Scientist: How does a small helical binder cover a surface where oily and aromatic side chains lie among charges of both signs? That is the problem posed by our target, a DUF2508 domain-containing protein from Bacillota.

The target sequence is: MVSGLMENEREKNHSAEMSLPESIEQARREWQDAQDYYNTVTDKDLIDHAAYMIQAAEKKYIYLMKRARAEGIVNSKYTTSEH

The starting minibinder, 63 residues long, is: SPEERQIERSIRLNRKIIRSSREILANQPGLSKESYEDLIDIIEGGSKDVEELERRLRELRAQ

Backbone model:
Amino acid sequence: MVSGLMENEREKNHSAEMSLPESIEQARREWQDAQDYYNTVTDKDLIDHAAYMIQAAEKKYIYLMKRARAEGIVNSKYTTSEH
Amino acid sequence: SPEERQIERSIRLNRKIIRSSREILANQPGLSKESYEDLIDIIEGGSKDVEELERRLRELRAQ
Repeated sequence: MVSGLMENEREKNHSAEMSLPESIEQARREWQDAQDYYNTVTDKDLIDHAAYMIQAAEKKYIYLMKRARAEGIVNSKYTTSEH
Repeated sequence: SPEERQIERSIRLNRKIIRSSREILANQPGLSKESYEDLIDIIEGGSKDVEELERRLRELRAQ
């Protein structure tokens, strides 16, 4: 069980800031939501807006993946013995 | 050990990222050239990272 102190700080940080793995999962879900919106829109003027929303969501997802690599969460450089 | 657990978490995260990135490439029409190239780089880099992490994990377990 994760300590209750960490869970409480995480709840507070969730309202202001999320962990990187949580932000990646949220970005993936937002990307899915944007695709769903695009698939349901019937107004030709809104189709371009919906496409922009998909593009913005994929850019956010890609940014967070690049950040995860730079911070070493997924990079073997930080998880192997260097010294 | 703490190092083994960290390596295992990193492998799991890398594999999830690779799978999600491949699904985007397969299913998302209209990707920009930049996004397409970024996803390829993420998949290739993540695959190399998993190979290195698996090798390190084997080394730690063989001590």

Colleague: The binder meets this largely helical site with two helices and their connecting loop. All the structures and effects I describe are computed predictions, unverified by measurement. Every mutation is in the binder, and each mutant is built on and compared with the reference, the best design so far.

Scientist: Lys16, in the binder's first helix, forms a salt bridge with target Glu25. Does Lys16Ile leave binding intact?

Colleague: No, it is predicted to impair binding. The mutant has no reliable placement on the target, but isoleucine cannot pair with a carboxylate, which may explain the loss.

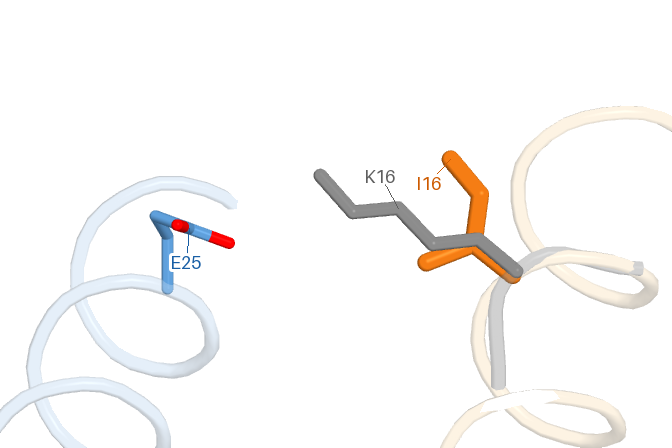
Lys16Ile overlaid on the earlier pose near target Glu25, with the old side chain gray, the new one orange and target residues blue. Here and below, any dashes link polar atoms that lie close in one sampled model; only those that persist from model to model count as bonds in the text.

Scientist: Asp49, in the binder's second helix, pairs with target Arg69. Does Asp49Lys sacrifice binding strength?

Colleague: Yes, predicted strength is sacrificed. No dependable pose emerges; the reversed charge presumably turns attraction to the arginine into repulsion.

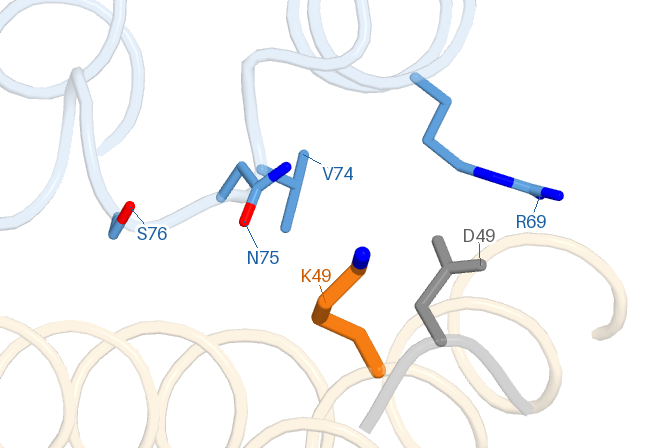
Asp49Lys with target Arg69, Val74, Asn75 and Ser76.

Scientist: The binder's loop residue Gln28 rests on target Trp31 and hydrogen-bonds to target Gln35. In its second helix, Glu34 pairs with target Lys59, and Arg56 grazes target Thr80 and Ser81. Does it bind better with Gln28Asn, Glu34Tyr and Arg56Tyr?

Colleague: No, the prediction is worse. The pose is uncertain, and although losing a salt bridge could contribute, no single mutation can be blamed.

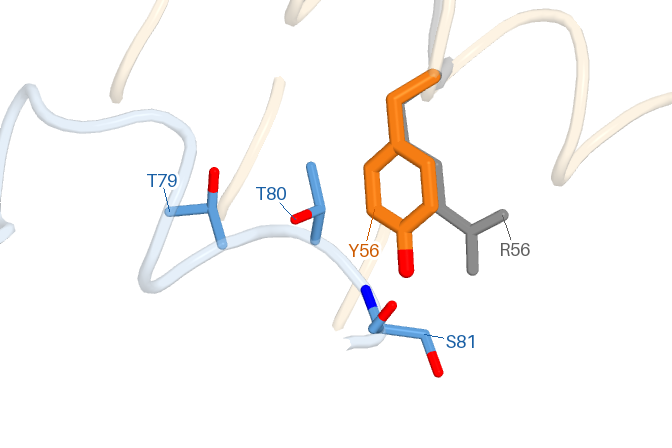
Arg56Tyr overlaid on the earlier pose near target Thr79, Thr80 and Ser81.

Scientist: Ile42, in the binder's second helix, lies against target Met65. True or false: with Ile42Leu, the binder no longer binds as well as the reference.

Colleague: False; it is predicted to bind far better, and becomes the reference. Leucine reaches target Lys66 and Arg69 as well as Met65. Branching farther from the backbone probably suits the hydrocarbon stretches of those long side chains. The gain comes even though binder Glu34, Ser35 and Leu53 lose contacts with target Lys59, Glu58 and Ser76, respectively.

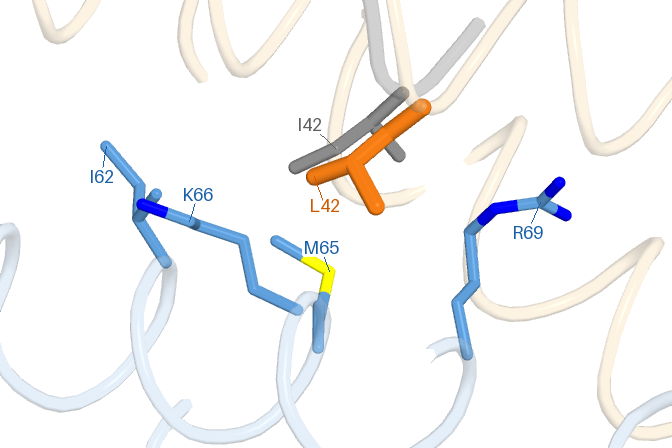
Ile42Leu with target Ile62, Met65, Lys66 and Arg69.

Scientist: In the binder's first helix, Leu13 touches target Pro21, Ile73 and Val74, and Ile17 touches target Met65. In its second, Ser35 hydrogen-bonds to target Lys59. What's the effect of Leu13Phe, Ile17Val and Ser35Glu on binding?

Colleague: Negative, and strongly so in the model. The pose shifts, and the phenylalanine only brushes target Ile24. The valine keeps target Met65, while the glutamate pairs with target Lys59 and touches target Ile62. The new salt bridge may not repay the lost hydrophobic packing.

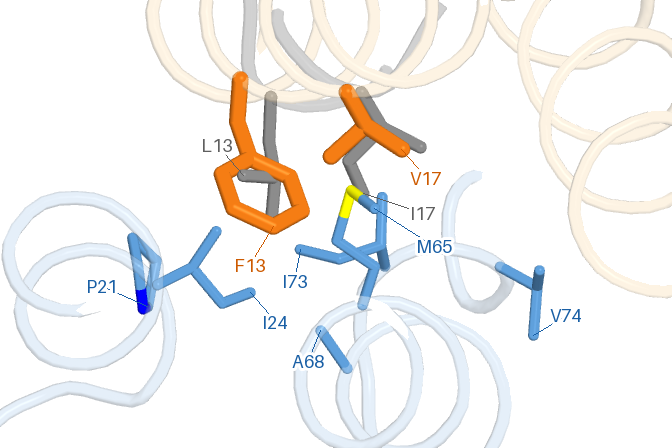
Leu13Phe and Ile17Val with target Pro21, Ile24, Met65, Ile73 and Val74.

Scientist: Binder Ile17 sits on target Met65, while binder Gln28 now only skims target Trp31, Gln35, Ile54 and Glu58. Do Ile17Gln and Gln28Asn leave binding intact?

Colleague: No, they impair modelled binding. The new glutamine touches target Met65 and Arg69 and hydrogen-bonds to the methionine's backbone; the asparagine hardly reaches target Gln35. Binder Ser20 loses its packing against target Tyr61, and binder Ser35 its bond to target Lys59. Stripping water from an amide at position 17 may cost more than its bond returns.

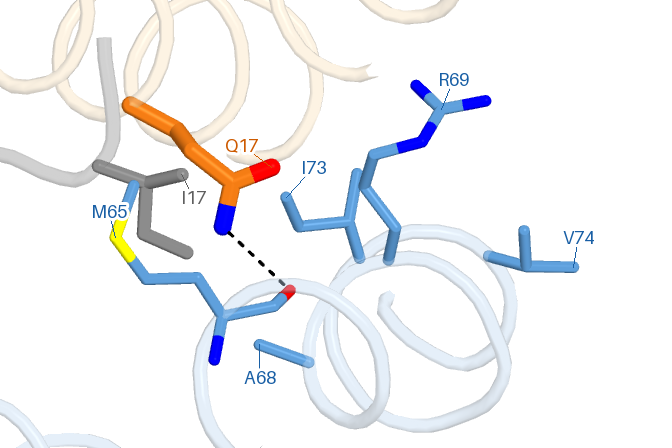
Ile17Gln with target Met65, Ala68, Arg69, Ile73 and Val74.

Scientist: Ser10, in the binder's first helix, lightly touches target Ile73 through Ser76. Asp38, in its second, lies against target Ile62 and Lys66, forming a salt bridge with the lysine. Do Ser10Ala and Asp38Gly sacrifice binding strength?

Colleague: Yes, a great deal of predicted strength, and no trustworthy pose remains. Glycine removes the bridging side chain and tends to loosen helices, making it the likelier cause, though it is not tested alone.

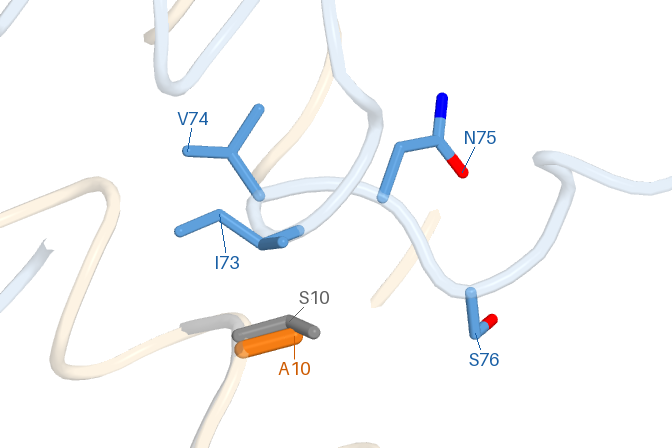
Ser10Ala overlaid on the earlier pose near target Ile73, Val74, Asn75 and Ser76.

Scientist: Asn14, in the binder's first helix, touches target Val74 and hydrogen-bonds to its backbone. Binder Gln28 still skims the patch around target Glu58, and binder Ser35 bonds to target Lys59. Is binding better with Asn14Ile, Gln28Glu and Ser35Glu?

Colleague: No, it is computed to be far worse. Without a reliable pose, I can only suspect the lost backbone bond and the added negative charges near target Glu58.

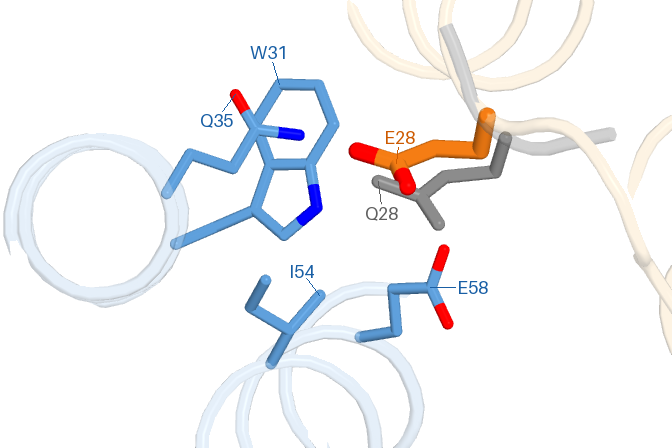
Gln28Glu overlaid on the earlier pose near target Trp31, Gln35, Ile54 and Glu58.

Scientist: Leu31, in the binder's loop, leans on target Glu58. True or false: with Leu31Pro, the binder no longer binds as well as the reference.

Colleague: False; it is expected to bind about as well, and the reference stays. Proline scarcely meets that glutamate, but binder Pro29 settles against target Tyr38 and Ile54, and binder Glu34 regains target Lys59, perhaps compensating.

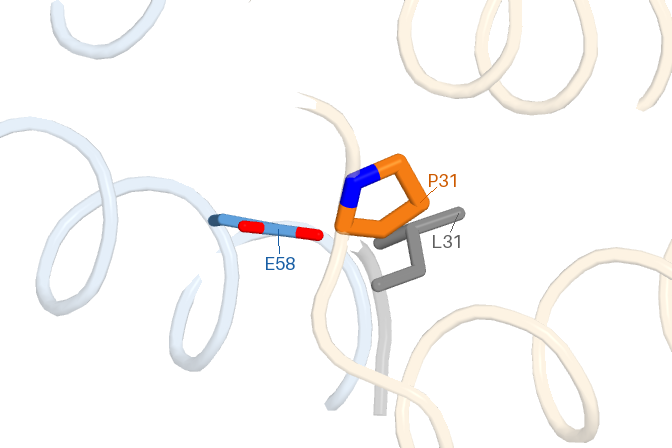
Leu31Pro with target Glu58.

Scientist: Binder Leu13 contacts target Pro21, Ile73 and Val74, binder Asn14 bonds to that valine's backbone, and binder Arg56 now hydrogen-bonds to target Ser76. How do Leu13Arg, Asn14Gln and Arg56Leu affect binding?

Colleague: Positively, by prediction, and all three enter the reference. The pose shifts, with the glutamine lying against target Arg69 and bonding to its backbone. The new arginine just grazes target Gly72, and the new leucine has no lasting contact. Binder Ile17 gains target Ala68 and Arg69, and binder Leu31 gains target Trp31, while binder Ser20 and Ser35 release target Tyr61 and Lys59. The reseating may explain the gain, but no mutation earns sole credit.

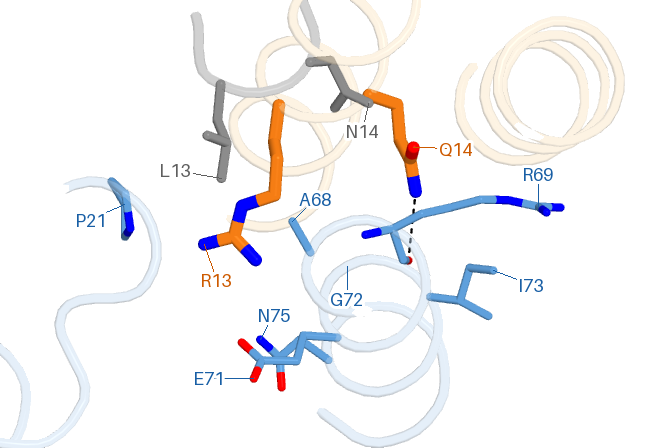
Leu13Arg and Asn14Gln with target Pro21, Ala68, Arg69, Gly72 and Ile73.

Scientist: Binder Gln14 holds target Arg69, and binder Ile17 covers target Met65, Ala68 and Arg69. Tyr36, in the binder's second helix, has no stable partner on the target. Do Gln14Tyr, Ile17Asn and Tyr36Phe leave binding intact?

Colleague: No, they severely impair predicted binding. The binder adopts a different pose, with positions 14 and 17 disengaged and the phenylalanine against target Met65, Arg69 and Thr80. The first helix has probably lost an important foothold.

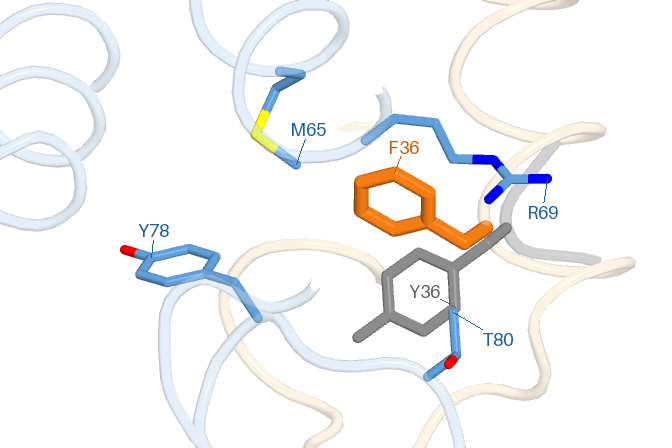
Tyr36Phe with target Met65, Arg69, Tyr78 and Thr80, the old binder overlaid on the new pose.

Scientist: Ser20, in the binder's first helix, only brushes target Tyr61 and Met65, and binder Leu56 makes no persistent contact. Do Ser20Tyr and Leu56Arg sacrifice binding strength?

Colleague: No, modelled strength improves, and this mutant becomes the reference. In a shifted pose, the tyrosine nestles among target Ile24, Glu25, Arg28, Tyr61 and Met65 and hydrogen-bonds to the glutamate. Binder Lys16, Glu23 and Asn27 gain contacts with target Glu25, Trp31 and Gln35, respectively, while the loop region gives some up. The restored binder Arg56 stays unengaged, so the space-filling ring is the likelier explanation, though it is not isolated.

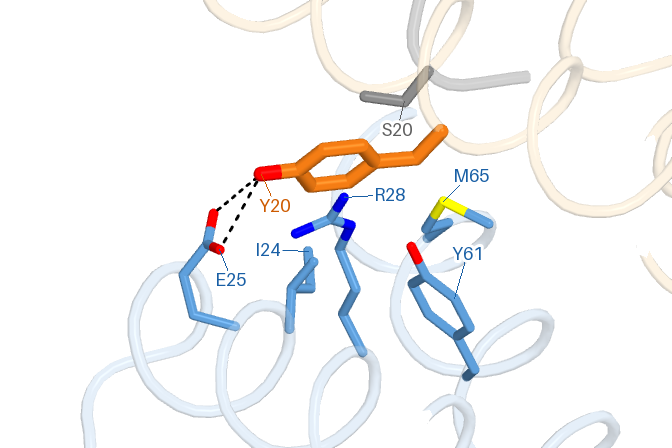
Ser20Tyr with target Ile24, Glu25, Arg28, Tyr61 and Met65.

Scientist: The binder's own Ile24, in its first helix, rests against target Trp31 and Tyr61, and binder Asp49 still pairs with target Arg69. Is binding better with Ile24Met and Asp49Gln?

Colleague: No, it is predicted to be worse. Methionine keeps both rings and adds target Glu58 and Ile62, but the glutamine only skims target Gly72, Ile73 and Ser76, and binder Tyr20 loses target Met65. The missing salt bridge may outweigh the wider packing.

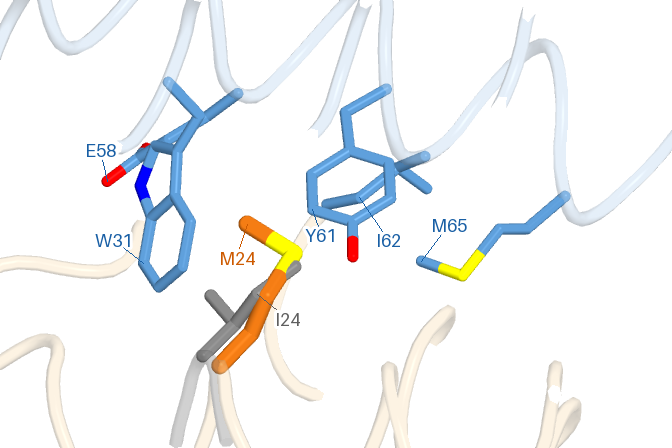
Ile24Met with target Trp31, Glu58, Tyr61, Ile62 and Met65.

Scientist: Binder Ile17 lies across target Met65, Ala68 and Arg69. True or false: with Ile17Tyr, the binder no longer binds as well as the reference.

Colleague: True, it binds less well in the model. The tyrosine keeps target Met65 but trades the other two for target Ile24 and a backbone hydrogen bond with target Tyr61. Binder Tyr20 loses target Met65, suggesting that the extra bulk disturbs neighbouring packing.

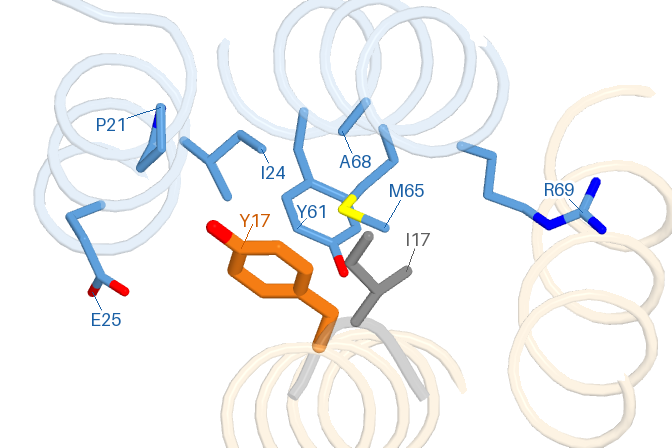
Ile17Tyr with target Ile24, Tyr61, Met65, Ala68 and Arg69.

Scientist: In this reference, binder Ser35 hydrogen-bonds to target Glu58 and Lys59. What's the effect of Ser35Val?

Colleague: Negative, by a large predicted margin. Valine touches target Ile62 but cannot make those bonds. Farther away, binder Lys16 loses its salt bridge, and binder Tyr20 its packing against target Glu25 and Tyr61. A branched, nonpolar group here seems to unsettle the wider interface.

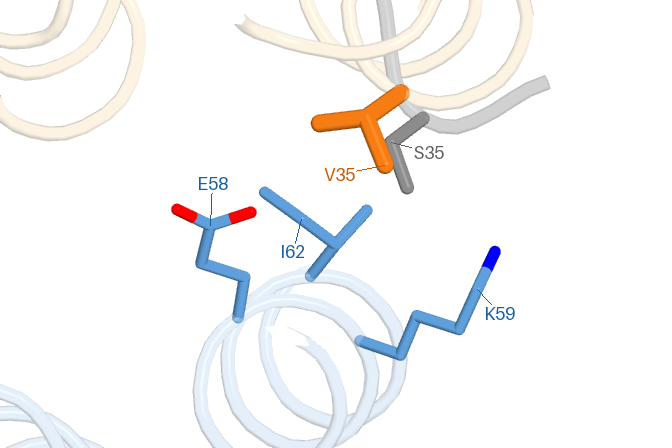
Ser35Val with target Glu58, Lys59 and Ile62.

Scientist: Asn27, ending the binder's first helix, has a backbone hydrogen bond with target Gln35. Glu37, in its second helix, has no regular target contact. Do Asn27Arg and Glu37Asp leave binding intact?

Colleague: Yes, predicted binding is essentially untouched, and the reference stays. The arginine lies against target Trp31, perhaps offsetting the lost bond, and the aspartate remains unengaged.

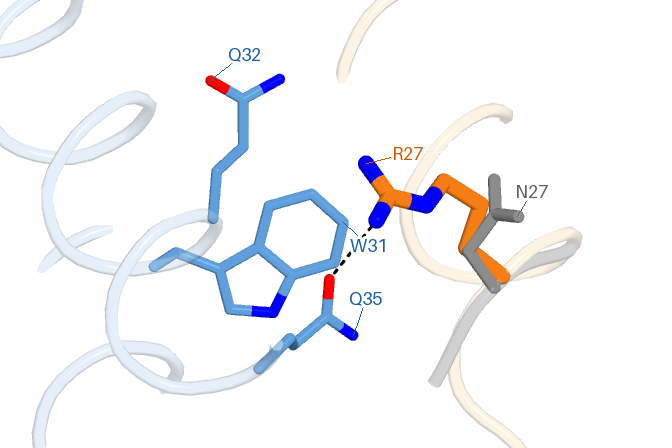
Asn27Arg with target Trp31, Gln32 and Gln35.

Scientist: Glu23, in the binder's first helix, pairs with target Arg28 and touches target Trp31. Binder Leu31 meets target Glu58, and binder Asp49 pairs with target Arg69. Do Glu23Asp, Leu31Val and Asp49Ala sacrifice binding strength?

Colleague: Yes, computed strength falls. Positions 23 and 49 disengage, the valine moves to target Trp31, and binder Lys16 and Tyr20 lose contacts around target Glu25. Giving up both arginine salt bridges is a plausible cause.

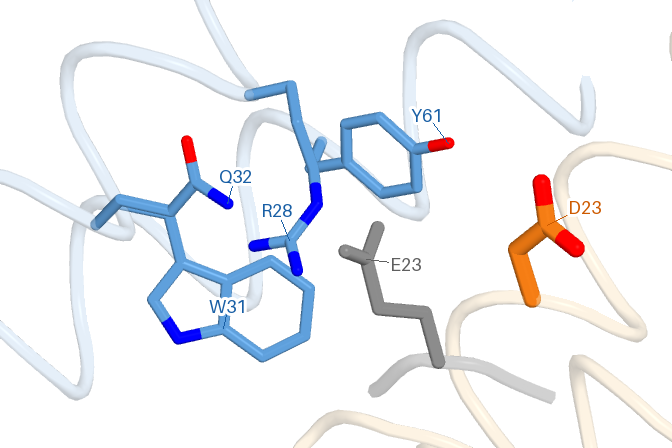
Glu23Asp with target Arg28, Trp31, Gln32 and Tyr61.

Scientist: Which design comes out best overall?

Colleague: The one carrying Leu13Arg, Asn14Gln, Ser20Tyr and Ile42Leu. It is predicted to bind far better than the start, with a confidently modelled interface.

Its sequence is: SPEERQIERSIRRQRKIIRYSREILANQPGLSKESYEDLIDLIEGGSKDVEELERRLRELRAQ

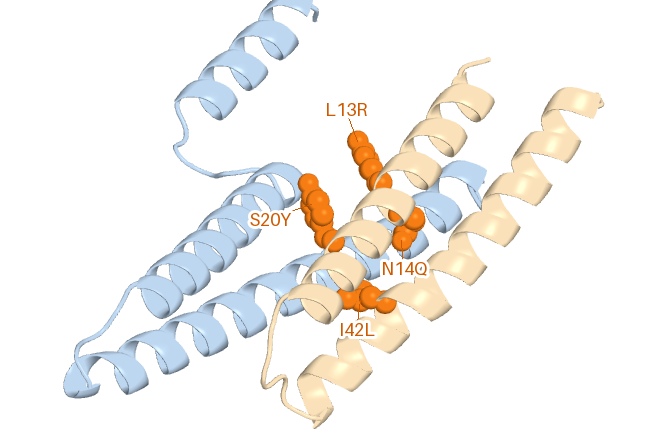
The final complex, with the target pale blue, the binder pale orange and side chains that differ from the start as orange spheres.

Scientist: So what does this target want from a binder?

Colleague: The predictions favor a closely fitted hydrophobic centre. Binder Leu42 and Ile17 cover target Met65 and Arg69, binder Ile24 meets target Trp31 and Tyr61, and binder Leu39 meets target Ile62. They also favor tyrosine at binder position 20, offering a ring and a hydrogen bond, and glutamine at 14, though both arrive with other mutations.

Around that centre they favor complementary charges: binder Lys16 opposite target Glu25, and binder Glu23, Asp38 and Asp49 opposite target Arg28, Lys66 and Arg69. The evidence is most direct for positions 16 and 49, each mutated alone. Binder position 35 does best as a small, polar serine, while 27, 31 and 37 tolerate some change.

The predictions argue against removing those charges, enlarging position 35, or making position 17 polar or aromatic. New contacts at a mutated position are no assurance of progress when the packing and charge pairs around it come apart.